A binder for this site on the DUF4468 domain-containing protein from Weeksellaceae faced a problem of mixed chemistry: valines and aromatic rings lay among aspartates, arginines and amides, so nonpolar surface had to be covered without leaving polar groups unpartnered. The starting design was a 63-residue minibinder with three helices.

Target sequence: MNKHKLFALVFLIISSFTFAQKRYVDVELIKNNNDTIHSTMMVIVNLFNKKLINDASFYKKAILVDTNKKKTAKIKAREIKSLSFTNLYDRKVTYVNDGSQLKVLVFDGKIKWYQRISQHLMDGSISYHDYLVNEKGEVFQLGLFNHRKNQLSKAIADNPELLKEIEDQRMDNIDLVDILTRYNDSKN

Starting binder sequence: MDRRLYNLAIDYYRQSSNGGSSEELVEEFKKILKANKISSKDAKKLVKSFERLLRYREKKRKR

Computed backbone of the complex, before any changes:
Amino acid sequence: MNKHKLFALVFLIISSFTFAQKRYVDVELIKNNNDTIHSTMMVIVNLFNKKLINDASFYKKAILVDTNKKKTAKIKAREIKSLSFTNLYDRKVTYVNDGSQLKVLVFDGKIKWYQRISQHLMDGSISYHDYLVNEKGEVFQLGLFNHRKNQLSKAIADNPELLKEIEDQRMDNIDLVDILTRYNDSKN
Amino acid sequence: MDRRLYNLAIDYYRQSSNGGSSEELVEEFKKILKANKISSKDAKKLVKSFERLLRYREKKRKR
Repeated sequence: MNKHKLFALVFLIISSFTFAQKRYVDVELIKNNNDTIHSTMMVIVNLFNKKLINDASFYKKAILVDTNKKKTAKIKAREIKSLSFTNLYDRKVTYVNDGSQLKVLVFDGKIKWYQRISQHLMDGSISYHDYLVNEKGEVFQLGLFNHRKNQLSKAIADNPELLKEIEDQRMDNIDLVDILTRYNDSKN
Repeated sequence: MDRRLYNLAIDYYRQSSNGGSSEELVEEFKKILKANKISSKDAKKLVKSFERLLRYREKKRKR
């Protein structure tokens, strides 16, 4: 079996699983022009957890359907002011546009952690953009590698104990959740 | 640490029900990691981070 035939077989198997991953949620979509749409949105769920919605479903565009699941509209994410729905765990979720992309709050506190999802122009792959907003409203885009650690350090600079703790660590050894929860629990 | 795996924990945290017990959510997350064939070492780190997020969420809700 040559590698091209093996690759094609694997691709066909992966493609058939995509059909089984479709779910539908009732959505309230507000466009930048303030038009409000109440419709049904098609979402793709995780292969191994059919309740876990993949954000790729709408980070680029929202696909709306009718009662027969026929596509009625594709609305670009950059034209969406807000997107709200009850997810498959029965939680109401809201994504809001930050001026360019939809974003979601990961957790709240003295420092707020947001994520945006973007797609690479060349290969269509998905990347996650983490950023932090402190109490003064200052924004720290975490980025990658050394820049990510530098931005994290700036965001927590008013907690010298935490800052000292991460100073000697490589970014890939730093647990972002641990640092941010401890920062938000601190008394200063 | 693989950022895609870390984001899986974040995605599950954001979407999972508050109505279930923390223990039930952690067990479900462990099953997701096993299904994605995550190494035992990485799974331990991800479970720790997920548990911390759940505790933080519970603390915020009590206020």

All structures and binding effects described here were computed, and none should be taken as an experimental result. Each candidate was compared with the parent sequence, meaning the best design at that point. Mutations always refer to the binder.

The first candidate combined Y6R, D11A and K62R. In helix 1, Y6 had hydrogen-bonded to target D175 and the V177 backbone, and D11 lay near the similarly charged target D55; K62, in the tail, had no lasting partner. Predicted binding was reduced. R6 and R62 made no persistent contact, and A11 only grazed target L52. Losing the tyrosine's interactions may have outweighed both the relief of repulsion and a new salt bridge from binder R63 to target D185.

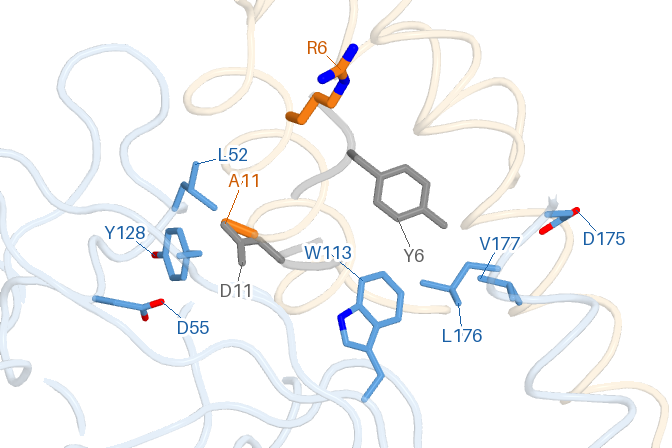
Y6R and D11A near target L52, D55, D175 and V177, with old side chains in gray, new ones in orange and target residues in blue. Dashes in these pictures mark polar contacts in a single prediction; the description keeps to bonds found in a majority of the models.

Y6N, R14D and R52F were tested together. Besides Y6, they replaced R14 in helix 1, which paired with target D55, hydrogen-bonded to Y95 and lay across V104 and V106, and R52 in helix 3, which paired with target D175 and D178. The calculation strongly disfavored this candidate and gave no reliable binding geometry. Removing arginines from two acidic regions, and adding an acid to one, was a plausible cause.

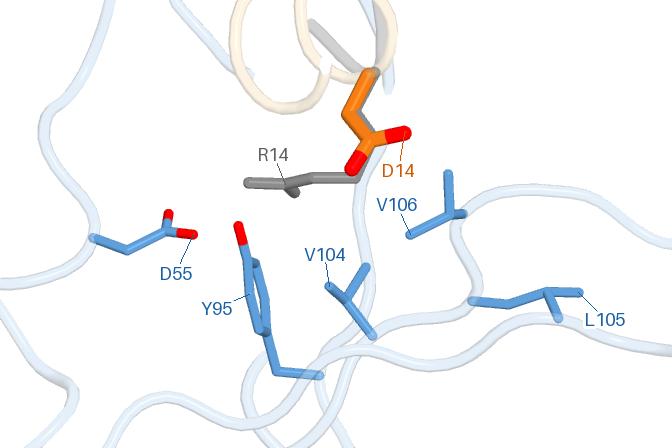
R14D overlaid on the parent's pose, with target D55, Y95, V104 and V106.

Next came L8K, A35F and Y56M. L8 had brushed target N46 and L52, and A35 in helix 2 rested on target F48. Y56 in helix 3 contacted target F107 and T181 and hydrogen-bonded to N184 and the D108 backbone. The candidate scored far below the parent sequence. Its placement was uncertain, so contacts could not explain the result, although phenylalanine may have crowded the space alanine had occupied.

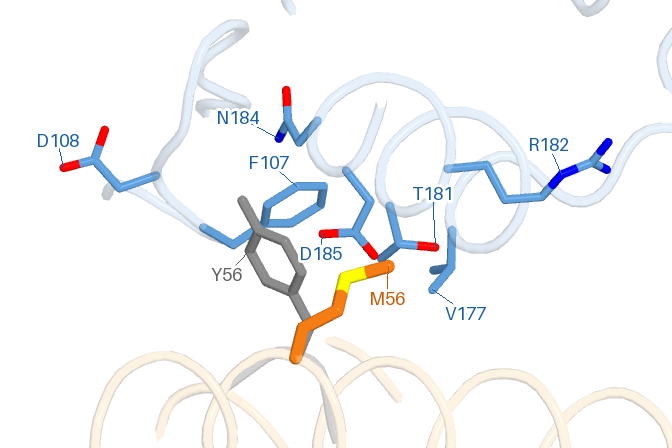
Y56M overlaid on the parent's pose, with target F107, D108, T181 and N184.

R14K and Q15S altered neighbors in helix 1: the arginine at target D55, and a glutamine that lay against target L52 and hydrogen-bonded to the I53 backbone. The pair was predicted to be severely damaging, and no dependable complex emerged. Lysine kept the charge, suggesting that the guanidinium's hydrogen bonding, the glutamine's reach, or both mattered.

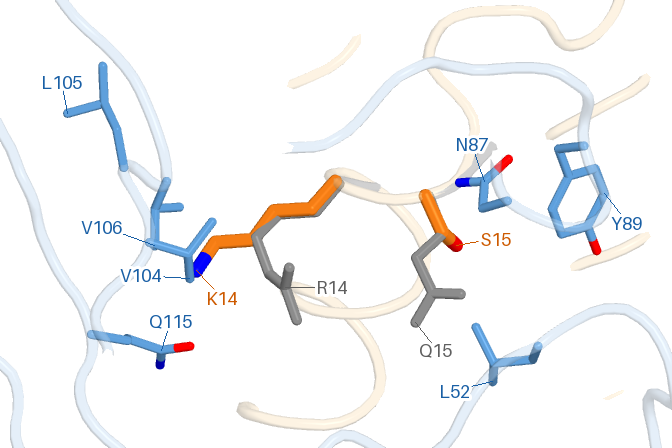
R14K and Q15S overlaid on the parent's pose, with target L52, N87, V104 and V106.

A35E, Y56A and K59E changed the alanine at target F48, the tyrosine at target F107, and a helix 3 lysine paired with target D185. This combination was disfavored by the calculation, with the binder's position left in doubt. The glutamates may have been poor neighbors for an aromatic ring and an aspartate, respectively.

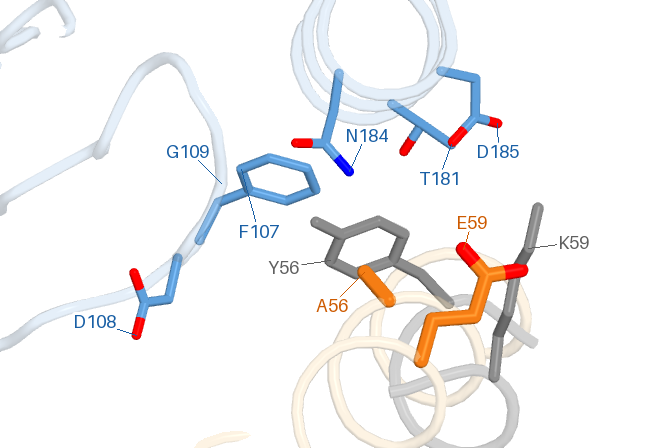
Y56A and K59E beside target F107, N184 and D185.

In another candidate, N7I, D11W and R57Y replaced an asparagine that hydrogen-bonded to target Q115 and touched Y128, along with residues lying near like charges, target D55 and R91. Predicted binding fell sharply, and the pose was unreliable. Any gain from easing repulsion was possibly overwhelmed by tryptophan's bulk or isoleucine's inability to hydrogen-bond.

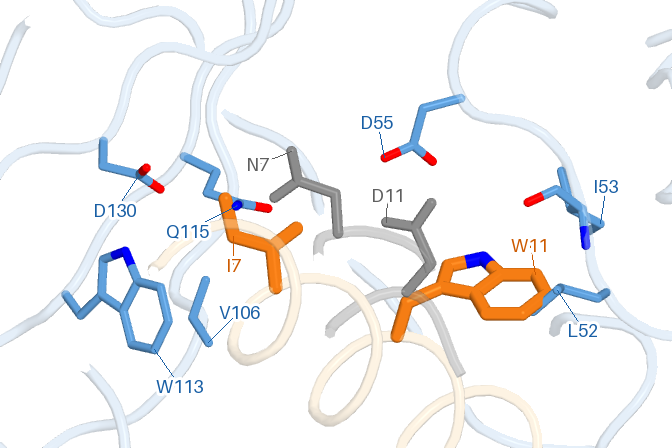
D11W and N7I overlaid on the parent's pose, with target L52, D55 and Q115.

I10K was paired with E28D. I10 in helix 1 had nestled against target V106 and W113, while E28 in helix 2 hydrogen-bonded to target Y89. The result scored well below the parent sequence and could not be positioned with confidence. A charge on that nonpolar patch would be costly, and aspartate may have been too short to reach the tyrosine.

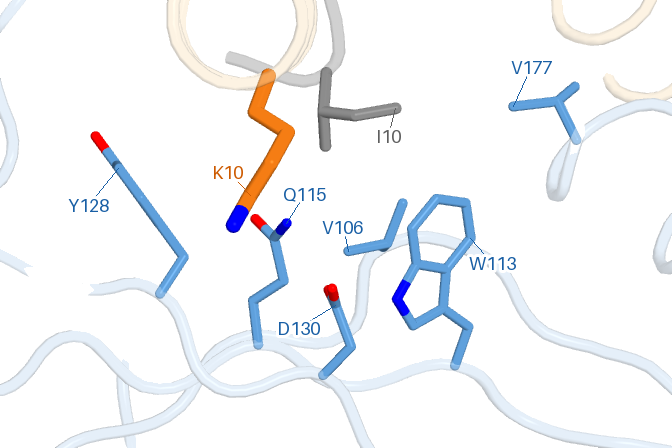
I10K overlaid on the parent's pose, with target V106 and W113.

N7Q and Y12F changed the asparagine at target Q115 and a helix 1 tyrosine lying against target L52 and Y89. Predicted binding was improved, and this became the parent sequence. Q7 kept the Q115 hydrogen bond and Y128 contact, whereas F12 retained only Y89. No new partner explained the gain; the longer amide or the less polar ring may simply have fitted better.

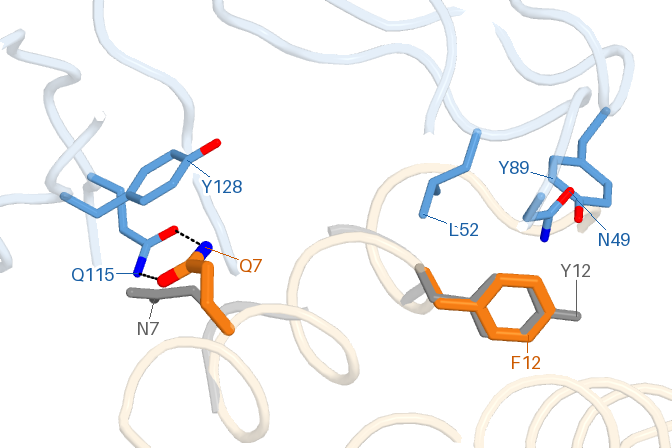
Y12F and N7Q with target L52, Y89, Q115 and Y128.

I32D, N36M and L46A followed. In helix 2, I32 had touched target N49 and N36 target F48, while L46 in helix 3 made no regular contact. The calculation favored the set, and all three were carried forward. D32 added a hydrogen bond to target N49, M36 stayed against F48, and A46 remained unengaged. Matching polar with polar and nonpolar with aromatic probably helped, even though binder S49 lost its hold on target V177.

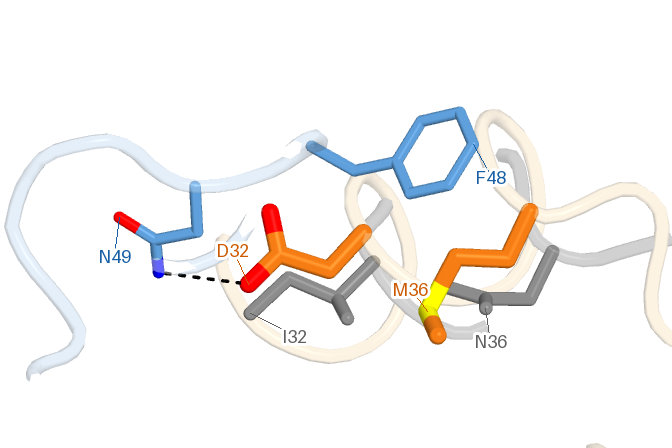
I32D and N36M facing target F48 and N49.

S17P and S49L replaced a loop serine that hydrogen-bonded to the target Y89 backbone and a helix 3 serine now only skimming target D175 and V177. The pair was predicted to be advantageous and entered the parent sequence. P17 lay against Y89 and L49 against V177. The binder's S16 backbone gained a hydrogen bond to target R91, and K60 met target D108, while Y6 gave up its hydrogen bonds. A stiffer loop and better coverage of the valine may have more than compensated.

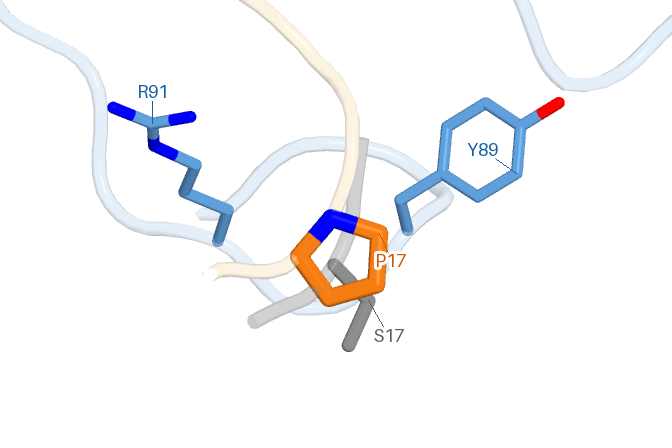
S17P beside target Y89 and R91.

G20R and Y56A changed a loop glycine with no stable contact and the tyrosine bonded to target D108 and N184. Predicted binding was essentially unchanged, and the parent sequence was retained. R20 just reached target Y89, and A56 kept only target F107. The tyrosine's hydrogen bonds thus appeared dispensable here, unless R20 or a new contact between binder R52 and target D178 offset their loss.

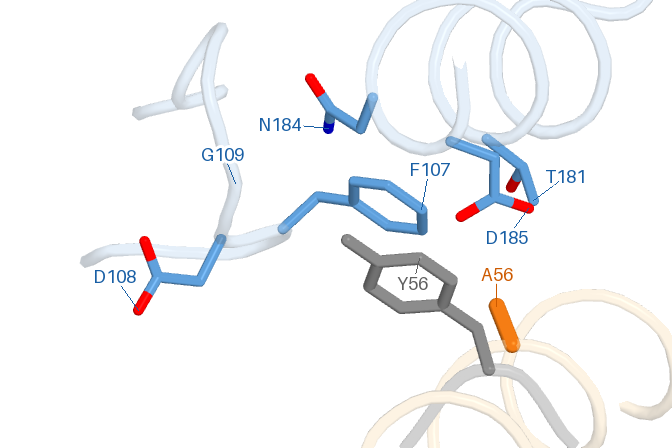
Y56A with target F107, D108, T181 and N184.

P17L and D32E acted on the proline at target Y89 and the aspartate at target N49. The calculation heavily disfavored them. E32 hydrogen-bonded to both target N46 and N49, but L17 moved onto target R91, and the backbones of binder Y13 and S16 lost their bonds to that arginine. Binder Y56 also lost its bond to target N184. A rearranged loop seemed the likelier cause.

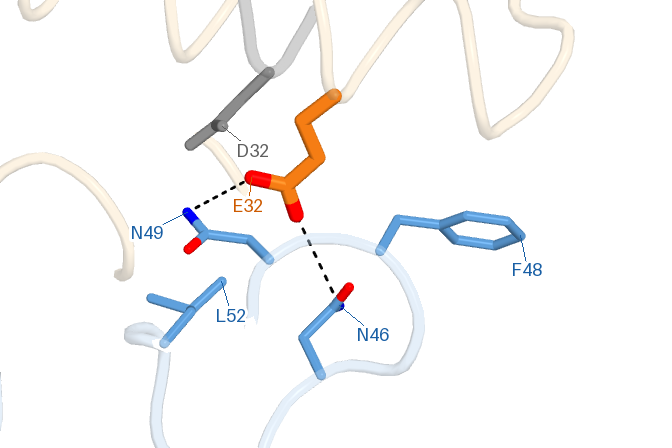
D32E with target N46, F48 and N49.

S16D and Y56L replaced the loop serine whose backbone bound target R91 and the tyrosine at target F107. This candidate scored far below the parent sequence. D16 formed a salt bridge with R91, and L56 touched F107 and T181 without hydrogen bonding. Binder R3 lost its pairing with target D130, and F12 left target Y89. Since alanine had been tolerated at position 56, a shift of helix 1 was the more plausible explanation.

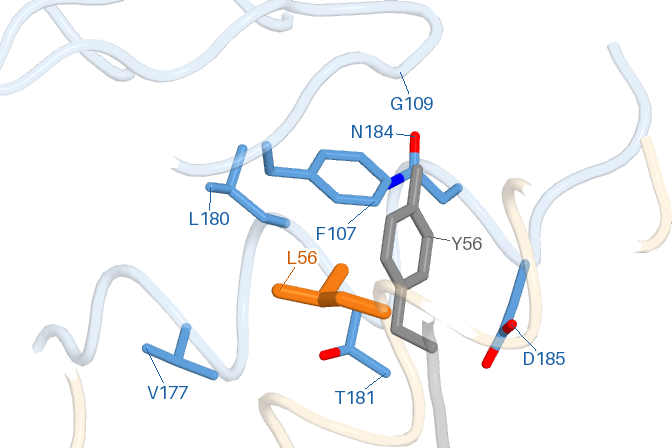
Y56L with target F107, T181 and N184.

F12L and L53Y altered the ring at target Y89 and a helix 3 leucine set against target F107 and V177. Predicted binding was greatly reduced. L12 still reached Y89, but Y53 kept only V177, and binder L49 and K60 lost their contacts. The larger tyrosine may have displaced helix 3.

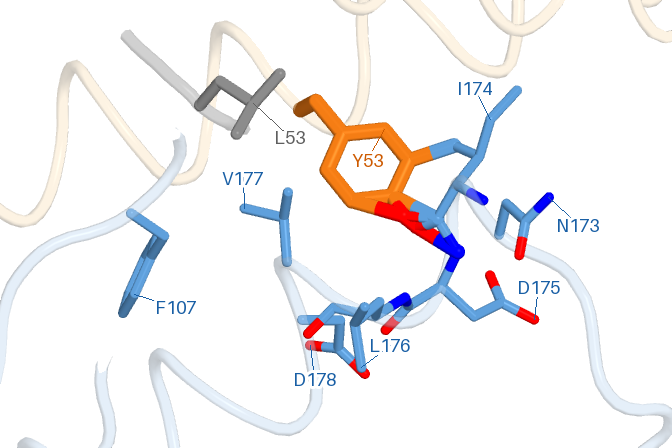
L53Y with target F107 and V177.

R14N, D32Y and Y56R changed the residues facing target D55, N49 and F107, respectively. Together they were predicted to be highly damaging. Y32 spread over target N46, F48, N49 and L52, and R56 paired with target D185, yet N14 kept only a backbone bond to target R91. The new contacts apparently could not replace those of the R14 side chain.

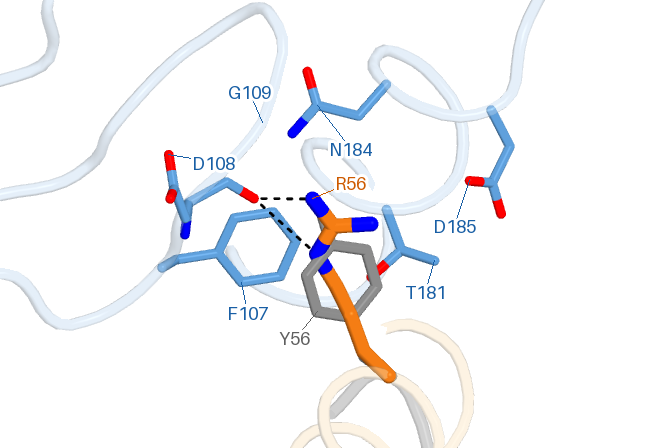
Y56R with target F107, D108 and D185.

R3Y, D11E and P17F replaced a helix 1 arginine paired with target D130 near R148, the aspartate near target D55, and the proline at target Y89. The calculation placed this candidate far below the parent sequence. Y3 and E11 both hydrogen-bonded to target Y128, but the salt bridge was gone and E11 remained near D55. Like leucine before it, F17 moved onto target R91 as the backbone bonds from binder Y13 and S16 disappeared, again implicating the loop.

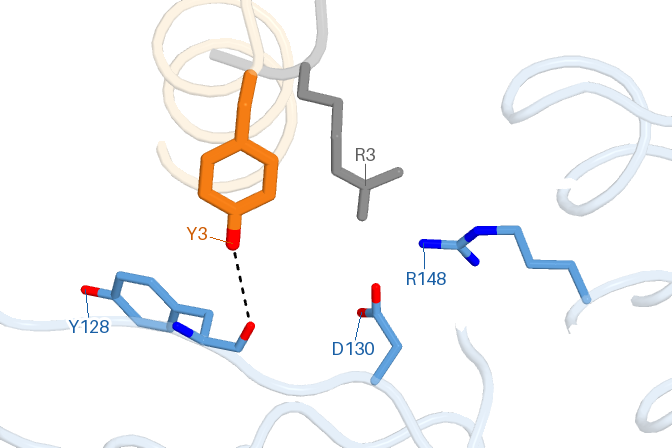
R3Y with target Y128, D130 and R148.

The best design therefore carried N7Q, Y12F, S17P, I32D, N36M, L46A and S49L. Its predicted binding was much better than that of the starting design, and its interface was modelled with confidence.

Final binder sequence: MDRRLYQLAIDFYRQSPNGGSSEELVEEFKKDLKAMKISSKDAKKAVKLFERLLRYREKKRKR

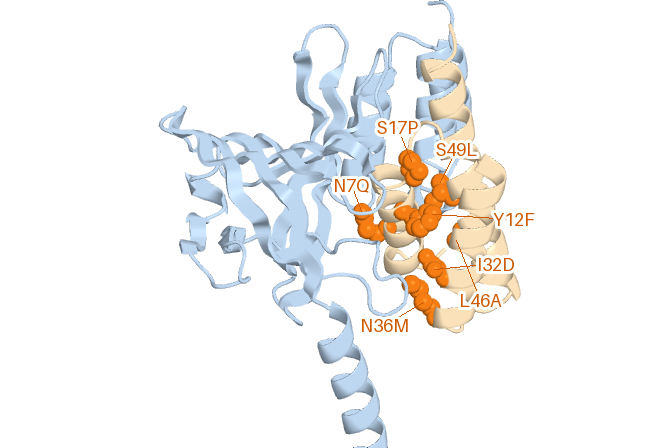
The final complex, with the target in pale blue, the binder in pale orange and the mutated side chains as orange spheres.

Because no mutation was tested alone, the preferences of this target remained inferences. In helix 1, the predictions favored an arginine at position 14 spanning target D55, Y95 and the adjacent valines, a nonpolar residue at 10 against target V106 and W113, glutamines at 7 and 15, and phenylalanine at 12. In the loop, they favored proline at 17 against target Y89, with backbone bonds to target R91 intact. Helix 2 scored best with aspartate at 32 for target N49 and methionine at 36 for target F48. Helix 3 did so with leucines at 49 and 53 over target V177, and arginine at 52 and lysine at 59 facing target aspartates; position 56 appeared less demanding than its contacts implied. The predictions argued against replacing R14, even with lysine, placing charge on the nonpolar patch, adding bulk at 17 or 53, and acquiring new contacts at the expense of those already anchoring helix 1 and its loop.